# Replacements in a nanobody directed at a cyanovirin-N domain-containing protein

The target was a cyanovirin-N domain-containing protein from leotiomyceta.

Target sequence: MQYINLLNLAFLALSYFTLDVVADSGYAASCNSIQIYDSDNVRHWVIFANCREESGIYNVGNAINIGSCFANSGGGLVGRLNGGFDGSCSNIGLSGTILSATCGNGAGGYDSTSIDTNNWIGNYNGVMTCFGQNGL

Starting nanobody, numbered sequentially along the chain: QVQLVESGGGLVQAGGSLRLSCAASGSISSIRFSGWYRQAPGKQRELVAAIYRNGLILYADSVKGRFTLSRDNAKNTVYLQMNSLKPEDTAVYYCNVYPSGEYWGQGTQVTVSS

Co-folded model of the target and the binder:
């Protein structure tokens, strides 16, 4: 009798201890000229944009290291703090806010994948941010 | 306020070189970004090269390997060394900085003849 209730309590307790990771988002609403660069040809990929400050003036050269924002999870791009996706992905590109890549899938193959960076990067007073990590 | 002076443009034959300078004065201690841009007639202004306070440098793909950006912090000047110039590099070149204001100067004309 108590065993069934303990199992339900353990499930509720596990749910209660899960930490929600709050993602930054929405930078495309207040940033323009969004582009991607391989900043030093050693796979330090950045998103470059002009991002609006609270004052209305633009930060006209904001850049964020997107290896700090995304990971390769089994051949698919996911948002993850310091995920380092560019260490196992190639053919990296950006169309609008859609980041695309070809990523190793952990089974000896490669998968095409994409993610909308607007769901993972925010603009806070002219600075692009993901997972609390500020851009330049 | 920050004041910018671009210089070093001119007429050069294809394959030649020019060095552009962007000298900054005024409230320069807060500058976190310095960028070179260019605009050809009828085209939008585009980023050519940029340097951040932390030393990160970006180049447009069209100029990688031909253009080199450097900074002299003692003179508050950013240099763009342009080698192996092509007619497609013909444009007015501007520098800009962040934090920004009215920092689009008159620019310096670069004309590359074939």
């Amino acid at each position: 009798m108590q065993y069934i209730n303990l199992l339900n309590l353990a499930f509720l307790a596990l749910s209660y201890f899960t930490l929600d990771v709050v993602a930054d988002s929405g930078y495309a609403a207040s940033c323009n000229s969004i582009q991607i660069y391989d900043s030093d040809n050693v796979r330090h990929w950045v998103i470059f944009a002009n991002c609006r400050e609270e004052s209305g003036i633009y930060n006209v050269g904001n850049a964020i290291n997107i290896g700090s924002c995304f990971a390769n999870s089994g051949g698919g791009l996911v948002g993850r703090l310091n995920g380092g996706f560019d260490g196992s992905c190639s053919n990296i590109g950006l169309s609008g806010t859609i980041l695309s890549a070809t990523c190793g899938n952990g089974a000896g193959g490669y998968d095409s994948t994409s993610i909308d960076t607007n769901n993972w990067i925010g603009n806070y007073n002219g600075v692009m941010t993901c997972f609390g990590q500020n851009g330049l | 306020q920050v004041q910018l002076v671009e210089s070093g443009g001119g007429l050069v034959q294809a394959g030649g070189s020019l060095r552009l300078s962007c000298a900054a004065s005024g409230s320069i201690s807060s500058i976190r970004f310095s960028g070179w841009y260019r605009q050809a007639p009828g085209k939008q202004r585009e980023l050519v090269a940029a340097i951040y306070r932390n030393g990160l440098i970006l180049y447009a793909d069209s100029v990688k390997g031909r253009f080199t950006l450097s900074r002299d912090n003692a003179k508050n000047t950013v240099y763009l060394q342009m080698n192996s110039l092509k007619p497609e590099d013909t444009a007015v070149y501007y520098c800009n900085v962040y934090p920004s204001g009215e920092y689009w100067g008159q620019g310096t004309q670069v004309t590359v003849s074939s």

All structures and binding effects were computed rather than measured, and would need experimental confirmation.

## Step 1: Tyr52Ile

The predicted affinity conferred by Tyr52Ile trailed that of the starting design, the first incumbent. In the binder's CDR2, Tyr52 had hydrogen-bonded to the backbone of target Gly61 and packed against Gly61, Ala63 and Leu136. The variant could not be placed reliably, but isoleucine lacks both the hydroxyl and the ring, which probably explained the loss.

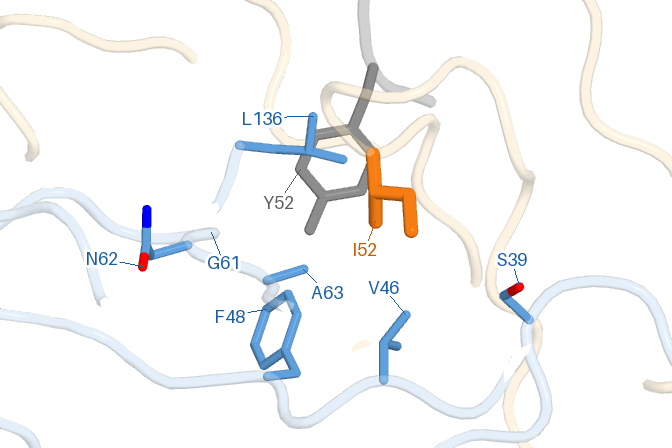
Tyr52Ile laid onto the incumbent's pose, with the old side chain gray, the new one orange and target residues, including Gly61, Ala63 and Leu136, blue. In every panel, a dashed line is a polar contact in that particular model; the text counts only contacts that most of the models share.

## Step 2: Tyr52Gly/Leu58Gln

Variant Tyr52Gly/Leu58Gln had far lower predicted affinity than the incumbent. Binder Leu58, also in CDR2, had rested against target Ser39, Val46 and Phe48. No dependable pose emerged. Removing the Tyr52 ring while offering a polar amide to this largely hydrophobic patch plausibly weakened both contact sites.

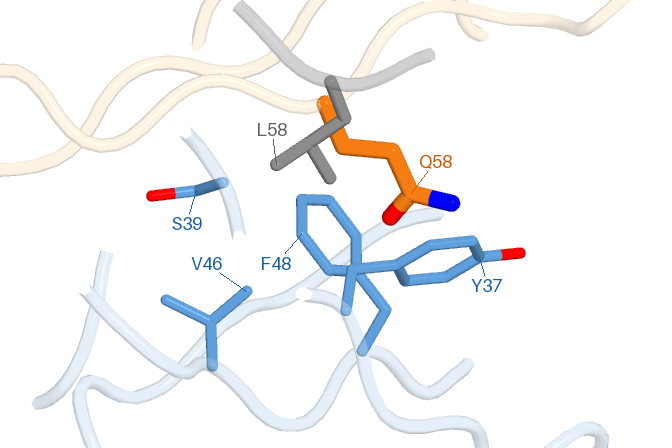
Leu58Gln beside target Tyr37, Ser39, Val46 and Phe48.

## Step 3: Tyr52Ala/Leu58Asn

With Tyr52Ala/Leu58Asn in place, modelled binding was far weaker than for the incumbent. The new contacts were uncertain. Alanine was presumably too short to reach target Gly61, and asparagine, though close to leucine in size, too polar for target Val46 and Phe48. Their shares of the loss could not be separated.

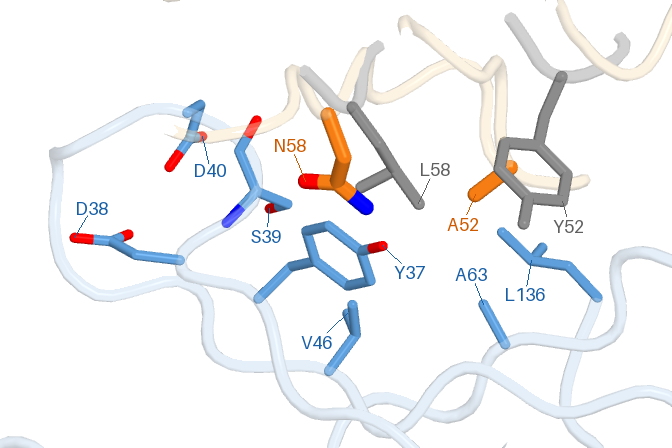
Tyr52Ala/Leu58Asn laid onto the incumbent's pose, near target Ser39, Val46, Ala63 and Leu136.

## Step 4: Leu56Tyr/Tyr98Trp

Leu56Tyr/Tyr98Trp sent predicted binding sharply downward from the incumbent's level. Binder Leu56 in CDR2 had packed against target Ser39 and Leu136, while binder Tyr98 in CDR3 had hydrogen-bonded to target Glu53 and leaned on Asn59. The variant had no well-defined placement. The larger side chains may have crowded the interface, and tryptophan also lacked the tyrosine hydroxyl.

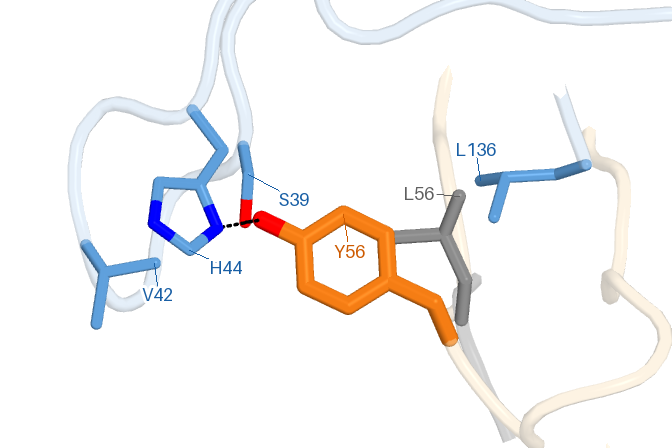
Leu56Tyr among target Ser39, Val42, His44 and Leu136.

## Step 5: Tyr98Lys

In comparison to the incumbent, the binder carrying Tyr98Lys showed a loss of predicted affinity. Lysine might have been expected to pair with target Glu53, but it only grazed target residues Asn59 to Asn62, giving up the tyrosine's hydrogen bond and packing. Elsewhere, binder Tyr37 gained contact with target Val60, and binder Phe33 lost contact with target Phe48. A charge without a partner was probably poor compensation for the ring.

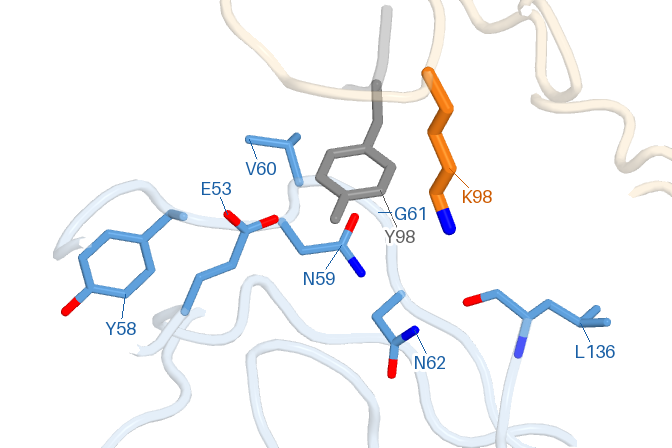
Tyr98Lys near target Glu53, Asn59, Val60, Gly61 and Asn62.

## Step 6: Tyr59Gly/Asn96Asp

The computed affinity conferred by Tyr59Gly/Asn96Asp fell short of the incumbent's. Binder Tyr59 in CDR2 had only brushed target Tyr37, and binder Asn96 in CDR3 had only brushed target Val60. These light contacts did not explain the loss, and the variant's pose was unresolved. Glycine's flexibility or the added charge may have unsettled the binder itself.

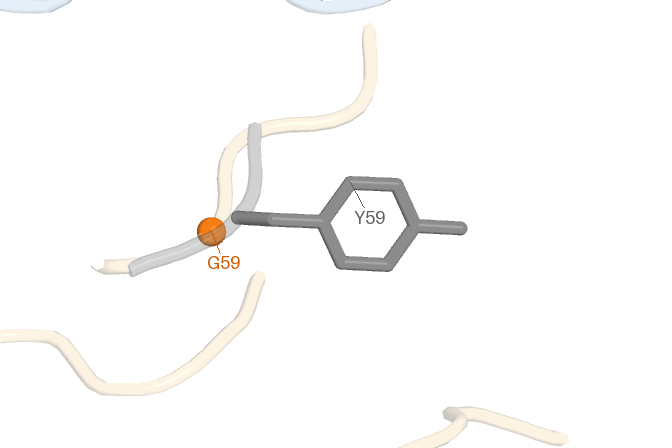
Tyr59Gly, with no target residue close enough to be drawn.

## Step 7: Tyr52Arg/Leu56Ile

Variant Tyr52Arg/Leu56Ile had much lower modelled affinity than the incumbent. No reliable complex was obtained. Arginine can donate hydrogen bonds, but its flexible, charged side chain may have suited target Ala63 and Leu136 less well than a flat ring. Isoleucine preserved hydrophobicity at binder position 56 while changing the shape offered to target Ser39 and Leu136.

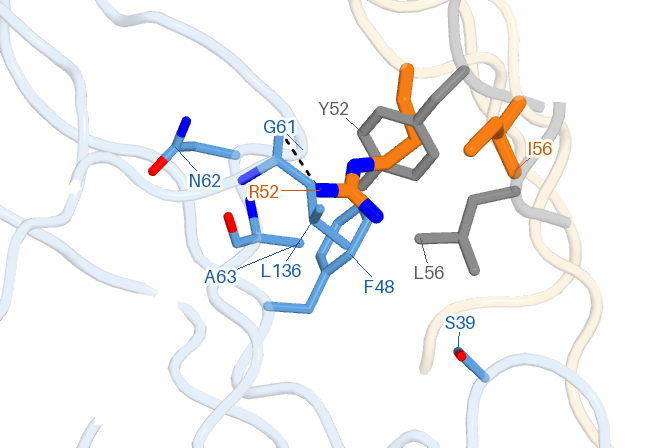
Tyr52Arg/Leu56Ile with target Ser39, Gly61, Ala63 and Leu136.

## Step 8: Asn54Ala/Leu56Asp

With Asn54Ala/Leu56Asp in place, binding was predicted to be far weaker than for the incumbent. Both original CDR2 residues had packed against target Leu136, the last residue of its chain. Although the new geometry was uncertain, alanine offered less surface to that leucine, and aspartate would be costly to strip of water beside it.

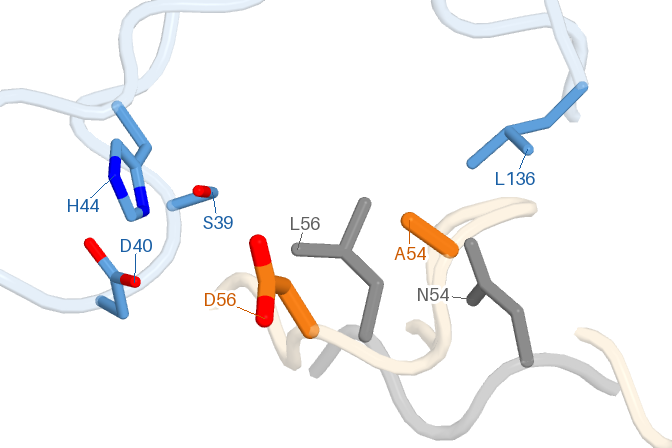
Asn54Ala/Leu56Asp laid onto the incumbent's pose, near target Ser39, Asp40, His44 and Leu136.

## Step 9: Arg32Gly/Val97Thr

For Arg32Gly/Val97Thr, the predicted change in binding from the incumbent was steeply downward. In that incumbent, Arg32 of CDR1 had made no persistent target contact, and Val97 of CDR3 had scarcely reached target Val60. The variant could not be positioned with confidence, and the contacts left the loss unexplained. Altered loop conformation was one possibility.

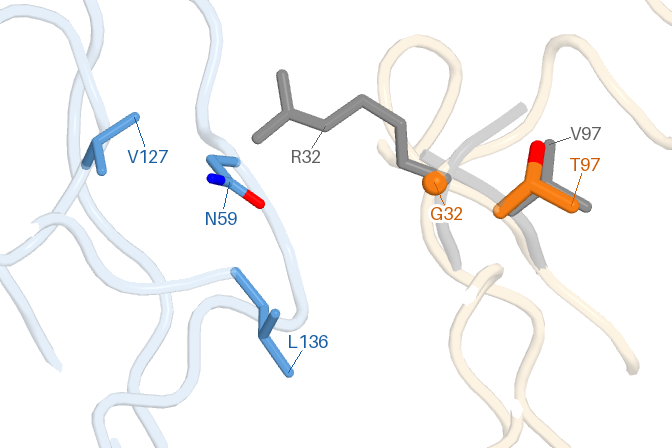
Arg32Gly/Val97Thr laid onto the incumbent's pose, with target Asn59, Val127 and Leu136.

## Step 10: Phe33Pro/Leu58Ile

Compared with the incumbent, the binder carrying Phe33Pro/Leu58Ile showed a large loss of computed affinity. Binder Phe33 in CDR1 had lain against target Phe48 and Gly61, sharing Phe48 with binder Leu58. No trustworthy pose resulted. Proline removed the aromatic ring and restricted the backbone, while isoleucine branches closer to the backbone than leucine, so either could have disturbed this hydrophobic cluster.

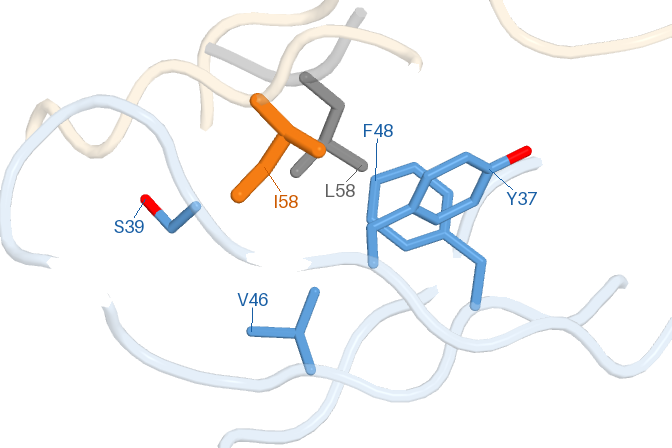
Leu58Ile facing target Tyr37, Ser39, Val46 and Phe48.

## Step 11: Ile57Thr/Tyr59Phe

The predicted affinity conferred by Ile57Thr/Tyr59Phe exceeded that of the incumbent. In the binder's CDR2, Ile57 had merely skimmed target Ser39, whereas Thr57 hydrogen-bonded to Asp40 in the same target loop. Binder Phe59, like the tyrosine before it, made only marginal contact with target Tyr37. A hydroxyl suits a carboxylate partner, making threonine the likelier contributor, although neither replacement was tested alone. This variant displaced the starting design as the incumbent.

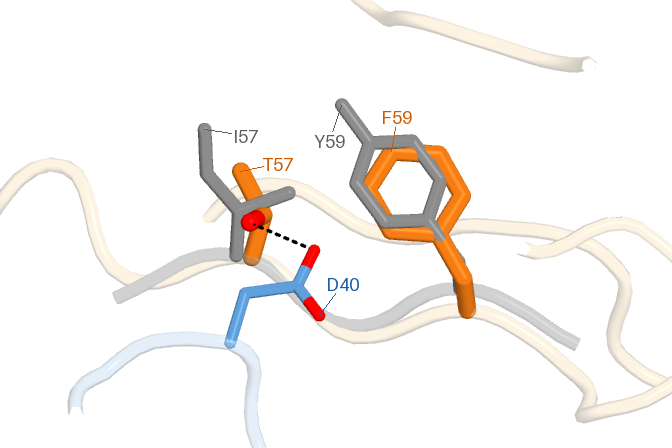
Ile57Thr/Tyr59Phe beside target Asp40.

## Step 12: Phe33Tyr/Leu58Ala

Variant Phe33Tyr/Leu58Ala had far lower predicted affinity than the new incumbent. Binder Phe33 had packed against target Phe48, Val60 and Gly61, and binder Leu58 against target Tyr37, Ser39, Val46 and Phe48. The variant's placement was uncertain. Alanine probably left a gap over these mostly strand residues, and the added hydroxyl may have fitted poorly among nonpolar neighbors.

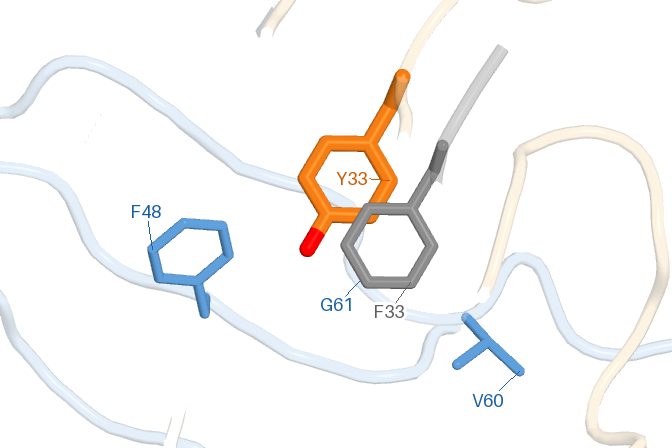
Phe33Tyr with target Phe48, Val60 and Gly61.

## Step 13: Tyr52Asn/Gly101Leu

With Tyr52Asn/Gly101Leu in place, modelled binding was weaker than for the incumbent. Binder Asn52 hydrogen-bonded to the backbones of target Gly61 and Leu136 but lacked the tyrosine's packing against them. In CDR3, Gly101 had lightly touched target Ile57, Tyr58 and Val60, whereas leucine found no lasting contact.

The pose also shifted. Binder Arg32 and Arg53 formed salt bridges with target Glu53, and Arg53 packed against target Asn59. Meanwhile, binder Leu47 lost contact with target Phe48, as did binder Tyr98 with target Glu53 and Asn59. The new polar interactions apparently did not make up for the lost packing.

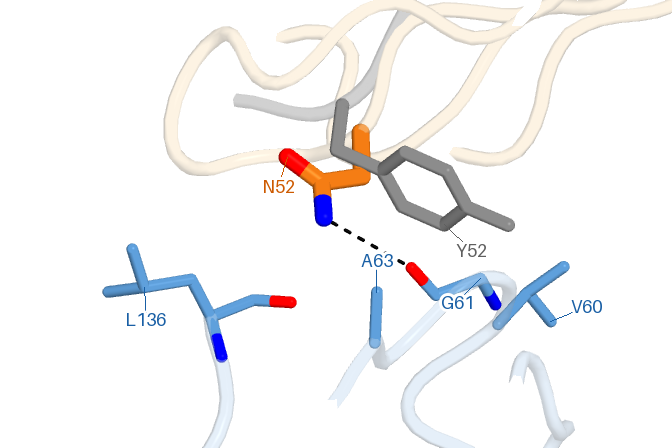
Tyr52Asn, with the old binder laid onto the new pose, near target Val60, Gly61, Ala63 and Leu136.

## Step 14: Phe59His/Tyr98Glu

Phe59His/Tyr98Glu moved predicted binding upward from the incumbent's level. Where binder Phe59 had hardly touched the target, histidine packed against target Asp40 and hydrogen-bonded to it, giving that acidic residue another polar partner. Binder Glu98 retained packing against target Asn59 and bonded to the backbone of target Val60, but gave up the tyrosine's contacts with target Glu53 and Tyr58.

Elsewhere, binder Asn54 regained contact with target Leu136, and binder Leu58 lost contact with target Phe48. The gain could not be assigned to either replacement alone, and both were carried forward.

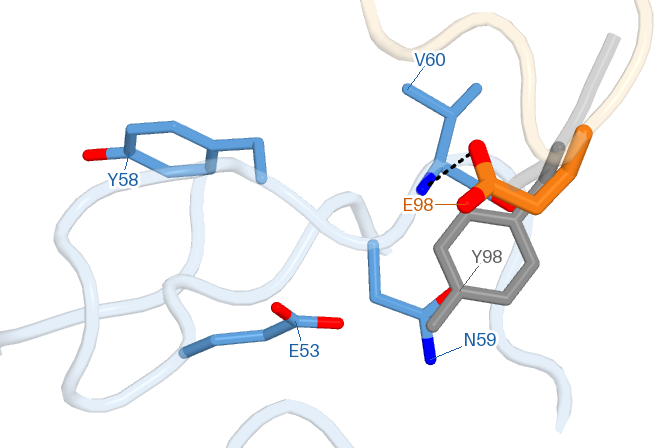
Tyr98Glu near target Glu53, Tyr58, Asn59 and Val60.

## Step 15: Asn96Gly

In comparison to the incumbent, the binder carrying Asn96Gly showed a loss of modelled affinity. Binder Asn96 had made only glancing contact with target Val60, and glycine made none that persisted. So small a difference hardly explained the result. Asparagine may instead have supported the base of CDR3, which would also fit the loss when aspartate occupied this position in step 6.

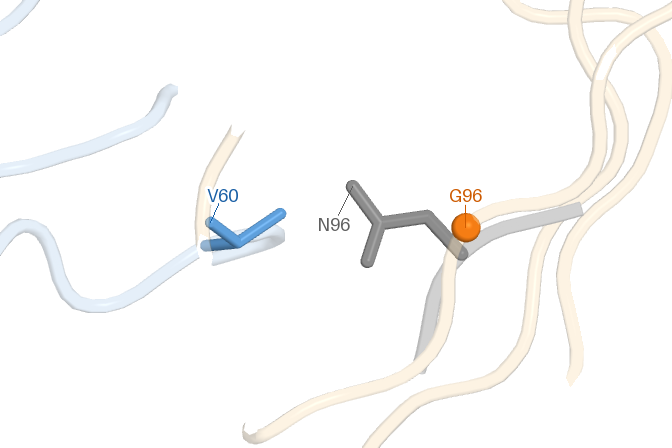
Asn96Gly beside target Val60.

## Step 16: Glu98Ala

The computed affinity conferred by Glu98Ala surpassed that of the incumbent. Alanine gave up the glutamate's packing against target Asn59 and its bond to the backbone of target Val60, which it only grazed, so contacts did not account for the gain. One interpretation, consistent with the lysine result, was that an unpaired charge here cost more in lost hydration than its contacts repaid. Glutamate may thus have been only tolerated in step 14. The alanine variant became the incumbent.

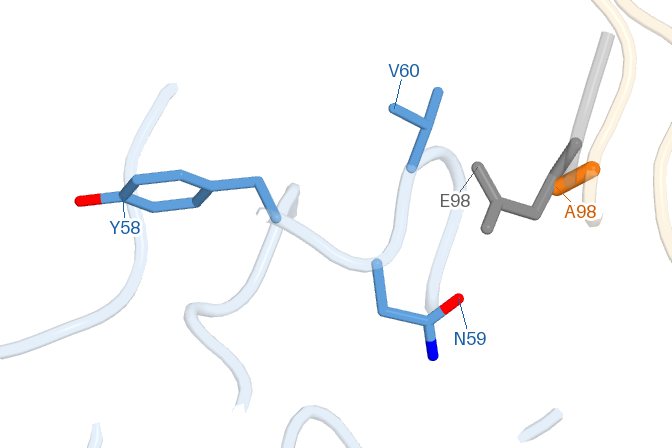
Glu98Ala with target Tyr58, Asn59 and Val60.

## Step 17: Arg32Gly/Asn54Met

Variant Arg32Gly/Asn54Met had far lower predicted affinity than the incumbent. By this stage, binder Arg32 hydrogen-bonded to target Asn59 and to the backbones of target Val60, Gly61 and Leu136, and also packed against Leu136. Glycine kept none of these contacts, and binder Met54 only brushed the target leucine against which asparagine had packed. New contacts of binder Tyr37 with target Phe48 and binder Asn96 with target Val60 did not compensate. Loss of the arginine network was the likelier cause, although it was not isolated.

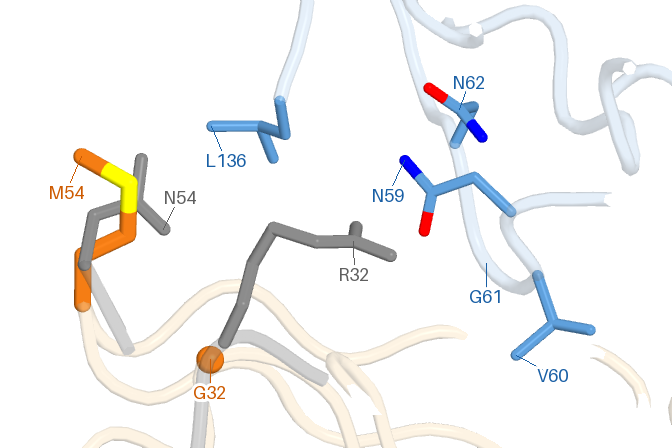
Arg32Gly/Asn54Met near target Asn59, Val60, Gly61, Asn62 and Leu136.

## Final design: Ile57Thr/Tyr59His/Tyr98Ala

The best design was the incumbent from step 16, which retained Thr57 from step 11 and His59 from step 14. It was predicted to bind far better than the starting nanobody, and its interface was modelled with confidence.

Final sequence: QVQLVESGGGLVQAGGSLRLSCAASGSISSIRFSGWYRQAPGKQRELVAAIYRNGLTLHADSVKGRFTLSRDNAKNTVYLQMNSLKPEDTAVYYCNVAPSGEYWGQGTQVTVSS

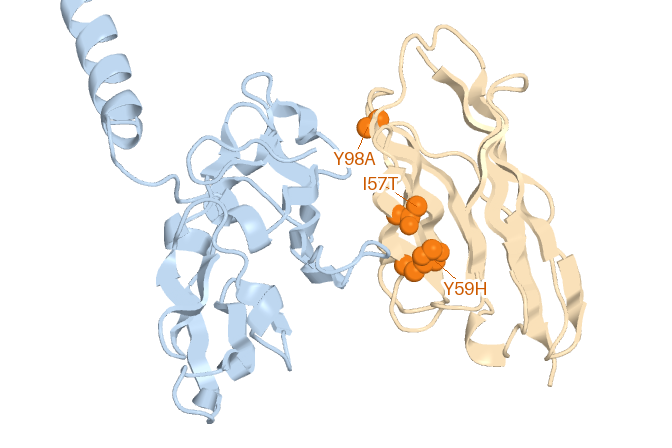
The whole final complex, with the target pale blue, the binder pale orange and the Ile57Thr/Tyr59His/Tyr98Ala side chains as orange spheres.

The predictions favored a binder that kept its aromatic and hydrophobic center. Binder Phe33, Leu58 and framework Leu47 together covered target strand residues Tyr37, Val46 and Phe48. Binder Tyr52 combined ring packing with a hydrogen bond to the backbone of target Gly61, while binder Asn54 and Leu56 lay against target Leu136.

Around that center, the predictions favored hydrogen-bonding side chains with definite partners: binder Thr57 and His59 for target Asp40, and binder Arg32 for target Asn59 and the nearby backbone. The binder's framework Lys64 added a bond to the backbone of target Asp38. In CDR3, asparagine was preferred to glycine at position 96, and small, neutral alanine to glutamate at position 98.

The predictions disfavored charge at binder position 98, glycine at 32, and every variant that altered positions 33, 52, 54, 56 or 58, even with similar side chains. Because most of those replacements came in pairs, the evidence was firmest for keeping Tyr52 and Asn96 and leaving position 98 uncharged.